Student: The target is an Eph ligand-binding domain (LBD)-containing protein, with this sequence: NDTRYVLSYHSWEEVSGYDDSMSPIRTYQVCNVRQPNQNNWLRTDFIPRKGVLRVYVELKFSVRDCASIPNIPGSCKETFNLFYYESDGDTATDNSPLWRENPYVKVDTIAPDESFSLLEAGRINTKVRSFGPLSRDGFYLAFQDLGACMSLISVRVFFKKCSTTIANFSVPSSLHLLCCSEEQHTNIVSRTGGRER

The binder is a nanobody, starting from this sequence: QVQLQESGGGLVQPGGSLRLSCAASGSISIVPPVGWYRQTPGNQRELVATIFFFDVTDYADSLKGRFTISRENAENTVYLQMNSLKPEDTAIYYCKYTLLGSGGDGADYWGQGTQVTVSS

Predicted complex (target, then binder):
């Protein structure tokens, strides 16, 4: 048996964990902070659009602040990029579409809300982004790492069908009162791509 | 529910060493990030060391070189090796484990703590 450790310099790794209800979750982690020219891609399974025109994506992630890691090269990043790709049917493969912007459409660069100090190590960030209008049967989400040390903990996809009232509900959680019907996909990822450079 | 158990504390002379352990109950894997904290009476808990995924570590500035955090996958245990102990290191030491909460926020889980006393 060969127990030699094979160092991989790519790419997202699937790591199993648990939420606080002891339900298993899959997280995706990457931390090639000492190797320049990182370009690591992660893609979900095909997500049917089901007629909606605008999609909301909730991302939960943990990221290590580069400044708090001693002797980190200047290529260390604290962000990652969110992309989508529309398709008529589940047609994507390891080699198609190409792992790059165009044909993937960039939604945004995702960053933590605030600097994390050592005192707040392990804080989970939540960001919501949306994109549209959509016209194909569905889509894939993709995440691009350019050299961060991070864990993607949860990916939830939903859309809003809200009975929005003009009247102001005077509660601190008024965002909850604009509630929406949700269809959720969590941590459904089947492919990694990209290469160093 | 995940239960965290610290162990390894005790009484030690200045200059001595102790190795603290933080283990999760059952077969549940401890997934970084995991932190060690310490607290003296009347003060807030202060961070001692963290271990992040891929075993990336960091330490409070005043403790670098004396304390080492590590993880044993086979034992599902996180350790804090404390060397060259000083009376000011006397405190209750806690480990902290953060999980994704069912409400979507991070949920912190703390052990019950282990006392470290460095006699003067």
């Amino acid at each position: 048996n060969d127990t030699r450790y094979v160092l991989s310099y790519h790419s997202w790794e699937e790591v199993s964990g648990y939420d606080d209800s002891m339900s298993p979750i899959r997280t995706y982690q990457v931390c090639n902070v000492r190797q320049p020219n990182q370009n690591n891609w992660l893609r979900t399974d095909f997500i049917p659009r089901k007629g909606v025109l605008r999609v909301y994506v909730e991302l939960k992630f943990s990221v290590r602040d580069c400044a708090s890691i001693p002797n980190i090269p200047g290529s260390c990043k604290e962000t990652f990029n969110l992309f989508y790709y529309e398709s008529d049917g589940d047609t994507a493969t390891d080699n198609s579409p190409l792992w790059r912007e165009n044909p993937y459409v960039k939604v945004d660069t995702i960053a933590p809300d605030e600097s994390f100090s050592l005192l707040e190590a392990g804080r989970i960030n939540t960001k919501v982004r949306s994109f549209g209008p959509l016209s194909r049967d569905g889509f894939y989400l993709a995440f691009q790492d350019l050299g961060a040390c991070m864990s993607l903990i949860s990916v939830r996809v939903f859309f809003k069908k809200c009975s929005t009232t003009i009247a102001n509900f005077s509660v601190p959680s008024s965002l909850h009162l604009l509630c929406c019907s949700e269809e959720q996909h969590t941590n459904i990822v089947s492919r990694t791509g990209g290469r160093e450079r | 529910q995940v239960q965290l158990q610290e162990s390894g504390g005790g009484l030690v002379q200045p200059g001595g060493s102790l190795r603290l352990s933080c283990a999760a109950s059952g077969s549940i894997s401890i997934v970084p990030p995991v932190g060690w904290y310490r607290q003296t009476p009347g003060n807030q808990r202060e961070l001692v060391a963290t271990i992040f995924f891929f075993d990336v570590t960091d330490y409070a500035d005043s403790l670098k070189g004396r304390f080492t955090i590590s993880r044993e996958n086979a034992e599902n245990t996180v350790y804090l090796q404390m060397n060259s102990l000083k009376p000011e290191d006397t405190a209750i030491y806690y480990c902290k484990y953060t999980l994704l909460g069912s409400g979507g926020d991070g949920a912190d889980y703390w052990g019950q703590g282990t006392q470290v006393t460095v006699s003067s």

What is the site like?

Tutor: It is mostly strands and loops. The target offers nonpolar side chains such as V15, I69, I124 and I153, alongside acidic D19 and D20 and basic K60 and R64. Numbering runs sequentially along each chain, without an antibody scheme. All structures and outcomes here are computed, not measured.

Student: What does F53G do, in the binder's CDR2?

Tutor: The starting design has no reliable placement on the target, so its contacts are unknown. This variant ranks lower and is not reliably placed either. Glycine removes the side chain and loosens the backbone, and either could matter.

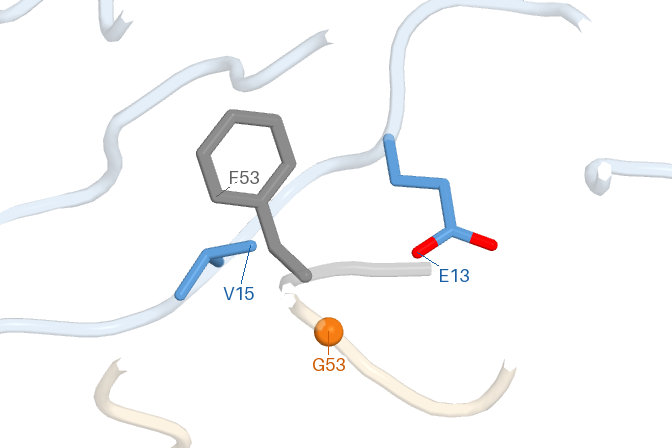
F53G near target E13 and V15, with the old binder laid onto the new pose, the old side chain gray, the new residue orange and target residues blue. Throughout, dashed lines are the polar contacts of just the one model drawn; the discussion ignores those that don't recur across predictions.

Student: And D58K in CDR2 with L100F in CDR3?

Tutor: Reversing that charge and adding a ring is predicted to be deleterious. The pose stays uncertain, so contacts offer no explanation.

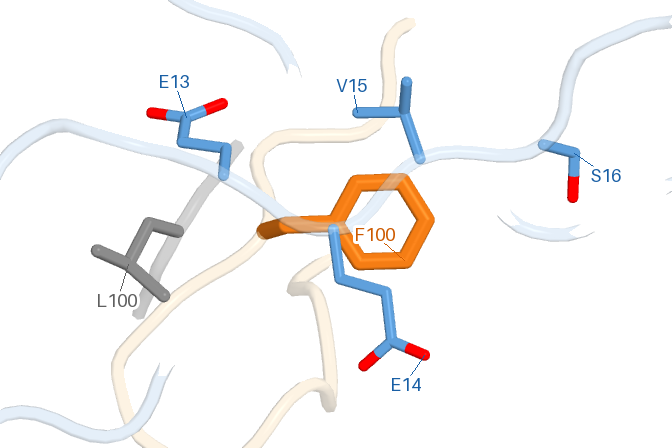
L100F beside target E13, E14, V15 and S16, with the old binder laid onto the new pose.

Student: What about V31I in CDR1 with F54S in CDR2?

Tutor: One side chain grows a little, while the other trades its ring for a hydroxyl. The variant ranks below the start, with no dependable pose to show why.

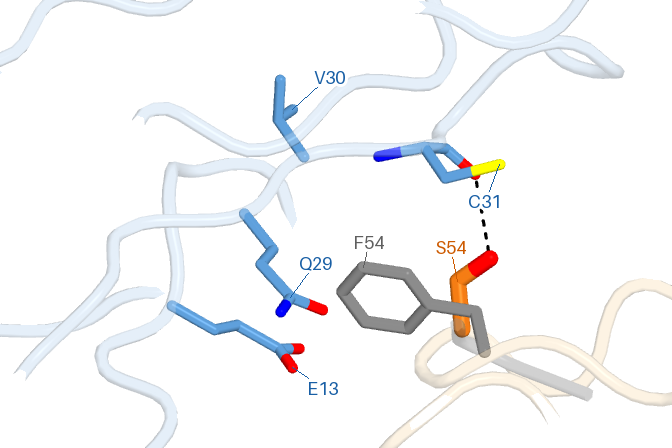
F54S with target E13, Q29, V30 and C31.

Student: Suppose F54W and D58Q come with K96L in CDR3?

Tutor: That enlarges a ring and removes two charges. A weaker binder is expected, still without a settled pose, and no single change can be blamed.

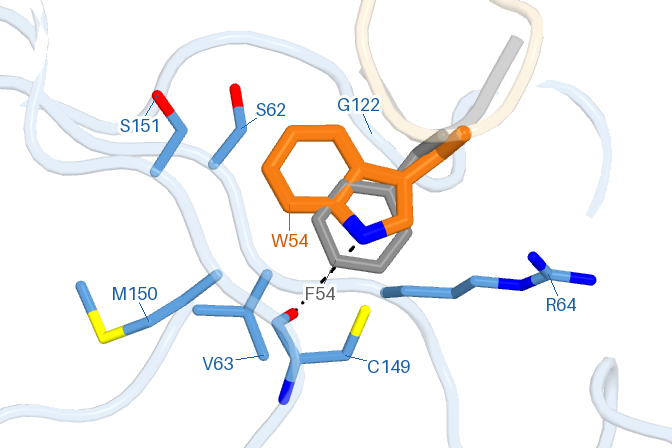
F54W near target S62, R64 and C149, with the old binder laid onto the new pose.

Student: How does A107G in CDR3 fare?

Tutor: It ranks lower. Extra loop flexibility may be a cost, though there are no trustworthy contacts to check that against.

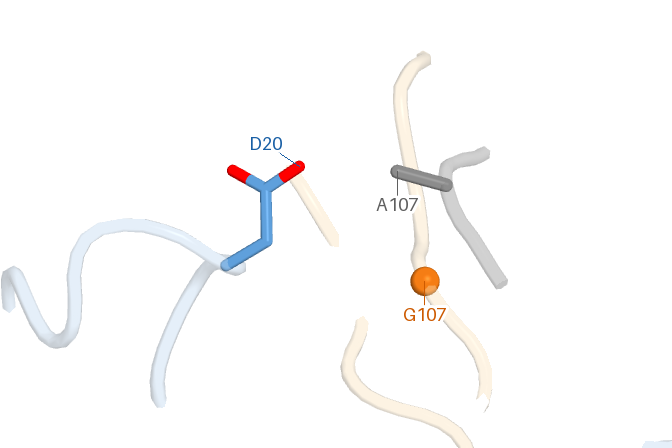
A107G and target D20.

Student: And F52S in CDR2?

Tutor: Losing this ring is predicted to be deleterious. The pose remains unresolved, so a need for nonpolar bulk is only a guess. The start is still the best design so far.

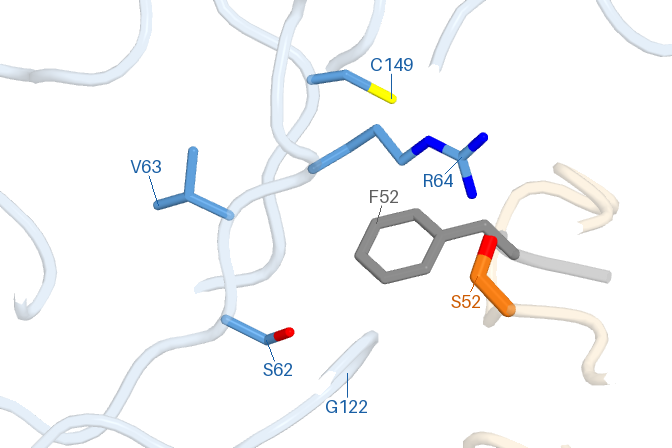
F52S among target S62, V63, R64, G122 and C149.

Student: What happens with P32L, V56M and G101H, one in each CDR?

Tutor: This variant ranks far higher and becomes the best design so far. It also has a defined pose. Binder L32 rests against target I124 and I153, binder M56 meets target C31 and I69, and binder H101 touches and hydrogen-bonds to target D20. Matching nonpolar surfaces and adding a polar contact plausibly anchors the nanobody, but the three changes cannot be credited separately.

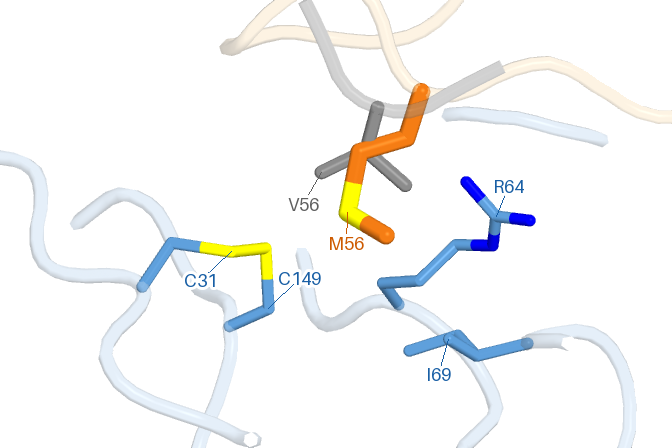
V56M with target C31, R64, I69 and C149.

Student: With those carried forward, what does T57Y do?

Tutor: Binder T57 hydrogen-bonds through its backbone to target R64. The tyrosine variant ranks lower. That bond survives and the ring finds no new partner, so the contacts leave the drop unexplained.

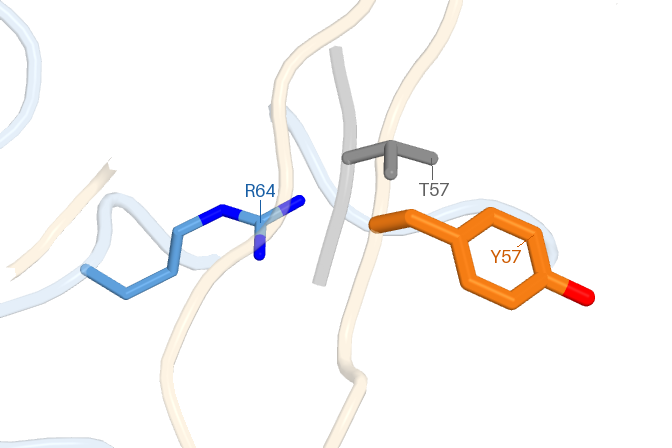
T57Y beside target R64.

Student: What about G103W in CDR3?

Tutor: Binder G103 only grazes target K60, S154 and R156. With tryptophan, the design is expected to be a weaker binder. W103 holds no lasting contact, although binder F53 gains one with target S62 and binder Y109 with target D20. Perhaps this loop needs glycine's small size or backbone freedom.

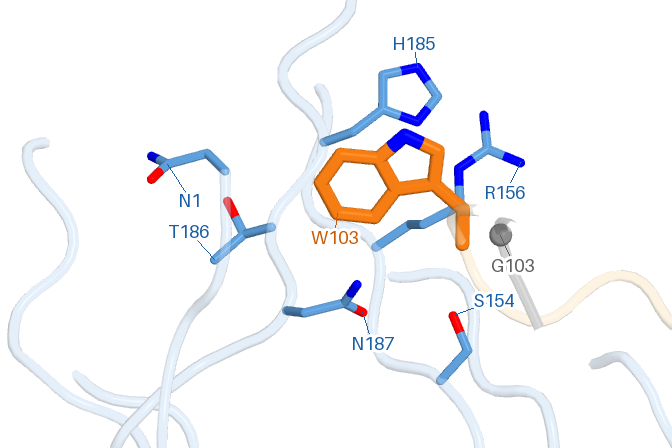
G103W near target S154, R156 and N187.

Student: And F52R together with Y109W?

Tutor: Binder F52 lies against target R64 and A121, while Y109 in CDR3 brushes target D20. The pair ranks far lower, and the pose becomes unreliable. Putting arginine beside target R64 could cause repulsion, though Y109W may contribute too.

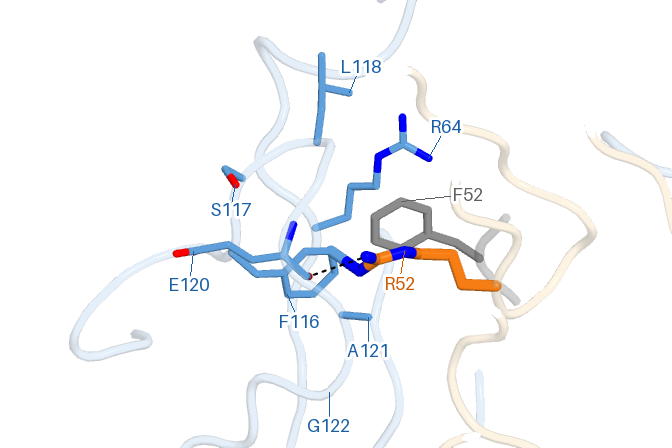
F52R with target R64, L118, E120 and A121.

Student: What does I30F do in CDR1?

Tutor: Binder I30 contacts target V15. The change is predicted to be deleterious. F30 has no steady partner and binder F52 loses target A121, even as binder V31 gains a backbone hydrogen bond to target Q29 and binder F54 reaches target E13. The ring probably fits poorly where isoleucine sits.

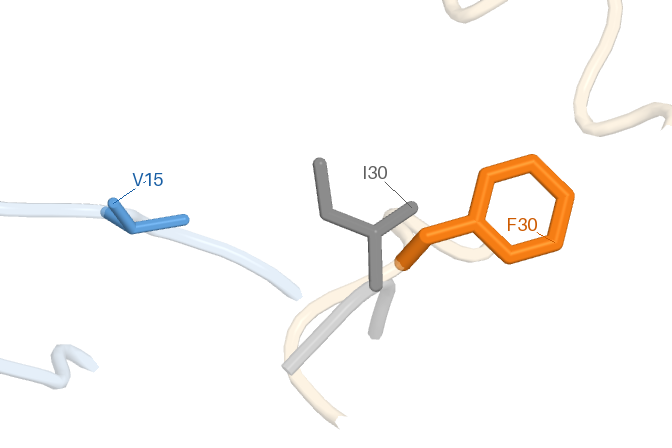
I30F and target V15.

Student: How about S27H in CDR1 with F53I?

Tutor: Binder S27 scarcely reaches target M22, and binder F53 sits against target Q29, C149, M150 and S151. This variant is expected to be a much stronger binder, and both changes are kept. H27 hydrogen-bonds to the backbone of target Y18 and D19 and leans on D19 and D20. I53 keeps the partners of F53. Binder L32 and F52 both gain target S62, and F52 trades target A121 for C149. Histidine's longer polar reach may help, as may a better fit around isoleucine, but neither is isolated.

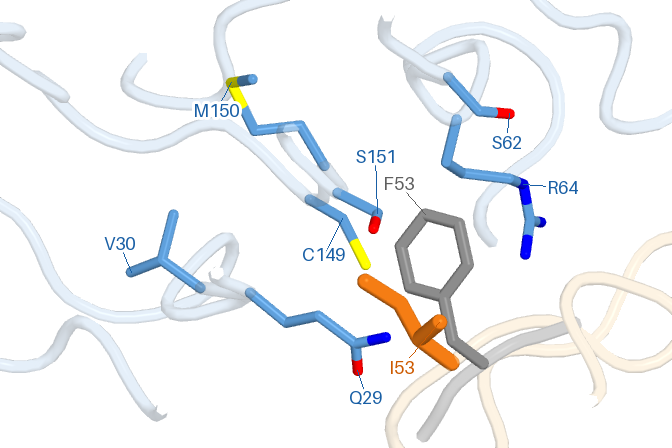
F53I with target Q29, S62, C149, M150 and S151.

Student: What comes of S29N, F54E and G103K on that design?

Tutor: Binder S29 skims target Y18, D19 and I25, binder F54 covers target Q29, V30 and C31, and the backbone of binder G103 now hydrogen-bonds to target K60. The combination ranks far lower and has no dependable pose. Replacing a contacting ring with a charge, or bringing lysine near target K60, could each be costly.

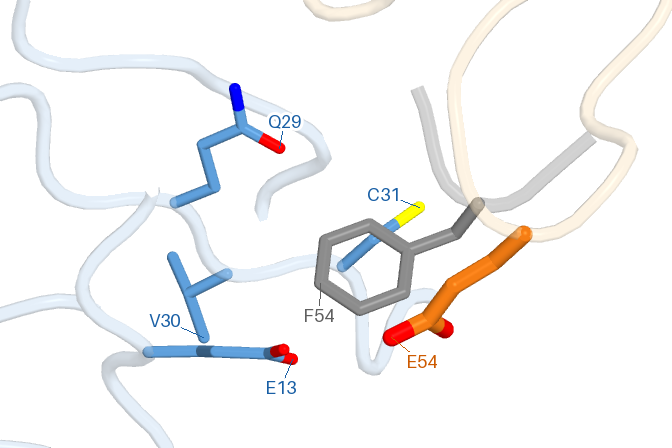
F54E near target E13, Q29, V30 and C31, with the variant laid onto the earlier design's pose.

Student: And P33V alone, in CDR1?

Tutor: Binder P33 rests on target G122. Valine is predicted to be beneficial and joins the best design so far. It keeps that contact, and neighbouring binder L32 now reaches G122 too. Releasing proline's backbone constraint may let the loop settle more closely.

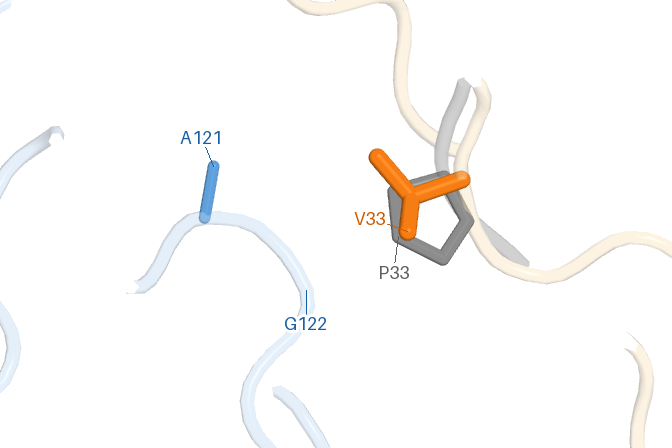
P33V beside target A121 and G122.

Student: What about I30T with D58T?

Tutor: Binder I30 now lies along target V15, S16, G17 and I25. Binder D58 contacts target R64 and L118 and hydrogen-bonds to S68, close to the like charge of target D65. The variant ranks lower, and the pose shifts. T30 hydrogen-bonds to the backbone of target Y18, while T58 touches target R64 and S68. Binder S29, L47 and L100 gain contacts, but binder H27 loses its hydrogen bonds and its packing against target D19. The gains apparently do not repay the losses, even with the like-charge pairing gone.

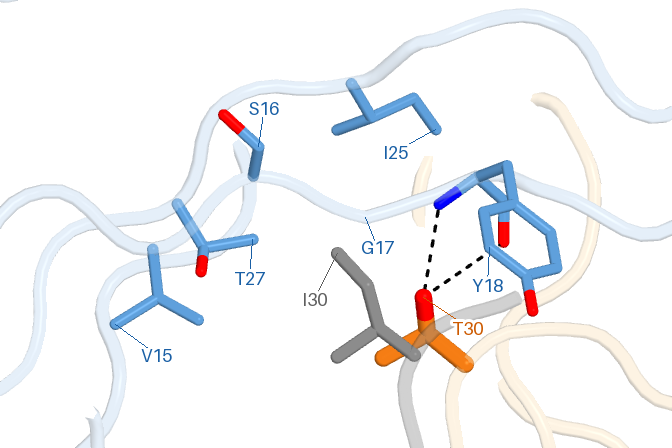
I30T with target V15, S16, G17, Y18 and I25.

Student: How does L32I compare?

Tutor: Binder L32 touches target S62, G122, I124 and I153. The change is predicted to be about neutral, and leucine stays. I32 retains only G122, so the contacts do not explain the even result. Similar nonpolar bulk may be enough here.

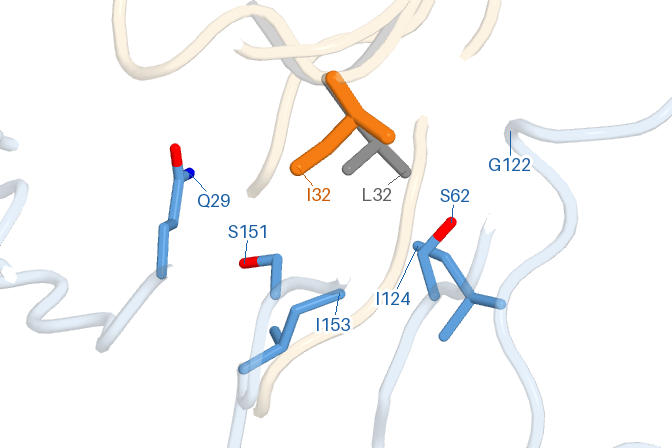
L32I among target S62, G122, I124 and I153.

Student: And S102N with G106I, both in CDR3?

Tutor: Binder S102 hydrogen-bonds to target D19 through both backbone and side chain, and binder G106 just brushes target I124. A much weaker binder is expected. N102 keeps the backbone bond and touches target S23, but the side-chain bond is gone. I106 meets target I124 while binder L32 loses it, and binder M56 gains target R64. The lost hydroxyl bond or crowding around I124 could be responsible.

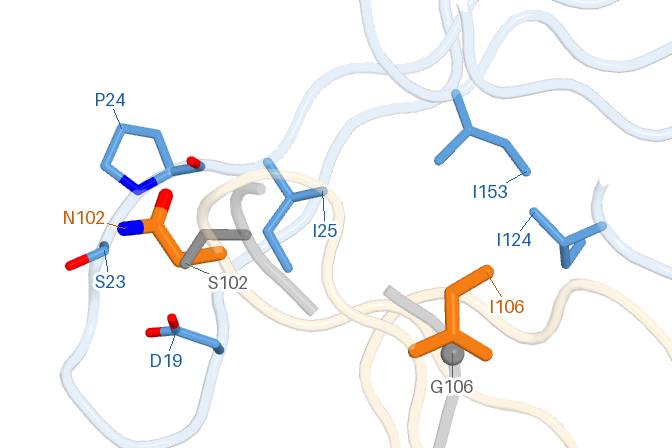
S102N and G106I with target D19, S23, I124 and I153.

Student: What does T50K do in CDR2?

Tutor: Binder T50 sits against target A121. Lysine ranks lower. It hydrogen-bonds to the backbone of target L119 and A121, but binder F52 loses target S62 and C149, and binder D58 no longer packs against target R64. The long side chain seems to make its bonds at its neighbours' expense.

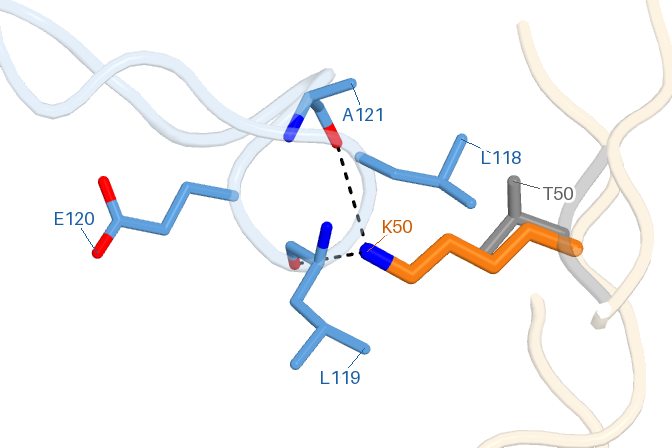
T50K with target L118, L119, E120 and A121.

Student: Which design is best overall?

Tutor: The one carrying S27H, P32L, P33V, F53I, V56M and G101H. It ranks far higher than the start, and its interface is predicted with confidence. Its sequence is: QVQLQESGGGLVQPGGSLRLSCAASGHISIVLVVGWYRQTPGNQRELVATIFIFDMTDYADSLKGRFTISRENAENTVYLQMNSLKPEDTAIYYCKYTLLHSGGDGADYWGQGTQVTVSS

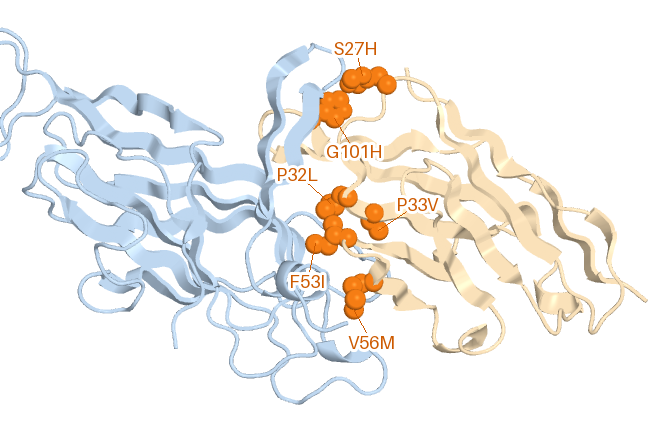
The whole final complex, with the target pale blue, the binder pale orange and side chains that differ from the start as orange spheres.

Student: So what does this target want from a binder?

Tutor: The predictions favor closely fitted nonpolar side chains in CDR1 and CDR2. In CDR1, that means aliphatic residues: binder I30 on target V15 and I25, L32 by target I124 and I153, and V33 on target G122. Isoleucine serves about as well at 32. In CDR2, aromatic F52 and F54, with I53 and M56, cover the target around Q29 to C31, S62 to R64, I69 and C149 to S151. Compact T50 and framework L47 meet target A121 and L119.

Around that surface, they favor well-placed polar groups. Binder H27 and S102 hydrogen-bond to the target's Y18 and D19 stretch, the backbone of binder T57 to target R64, and binder D58 to target S68. Target K60 takes a backbone hydrogen bond from binder G103 and a salt bridge from binder D105, while binder L100 adds nonpolar contact with target I153.

They disfavor large rings at binder positions 30, 57 and 103, lysine at 50, and cutting 52 down to serine or 53 and 107 to glycine. Charges at 52 or 54 and replacements of D58, S102 or G106 also look risky, though that evidence comes only from combined changes. Avoid judging a change by its new hydrogen bond alone, since the predictions can favor the contacts it displaces.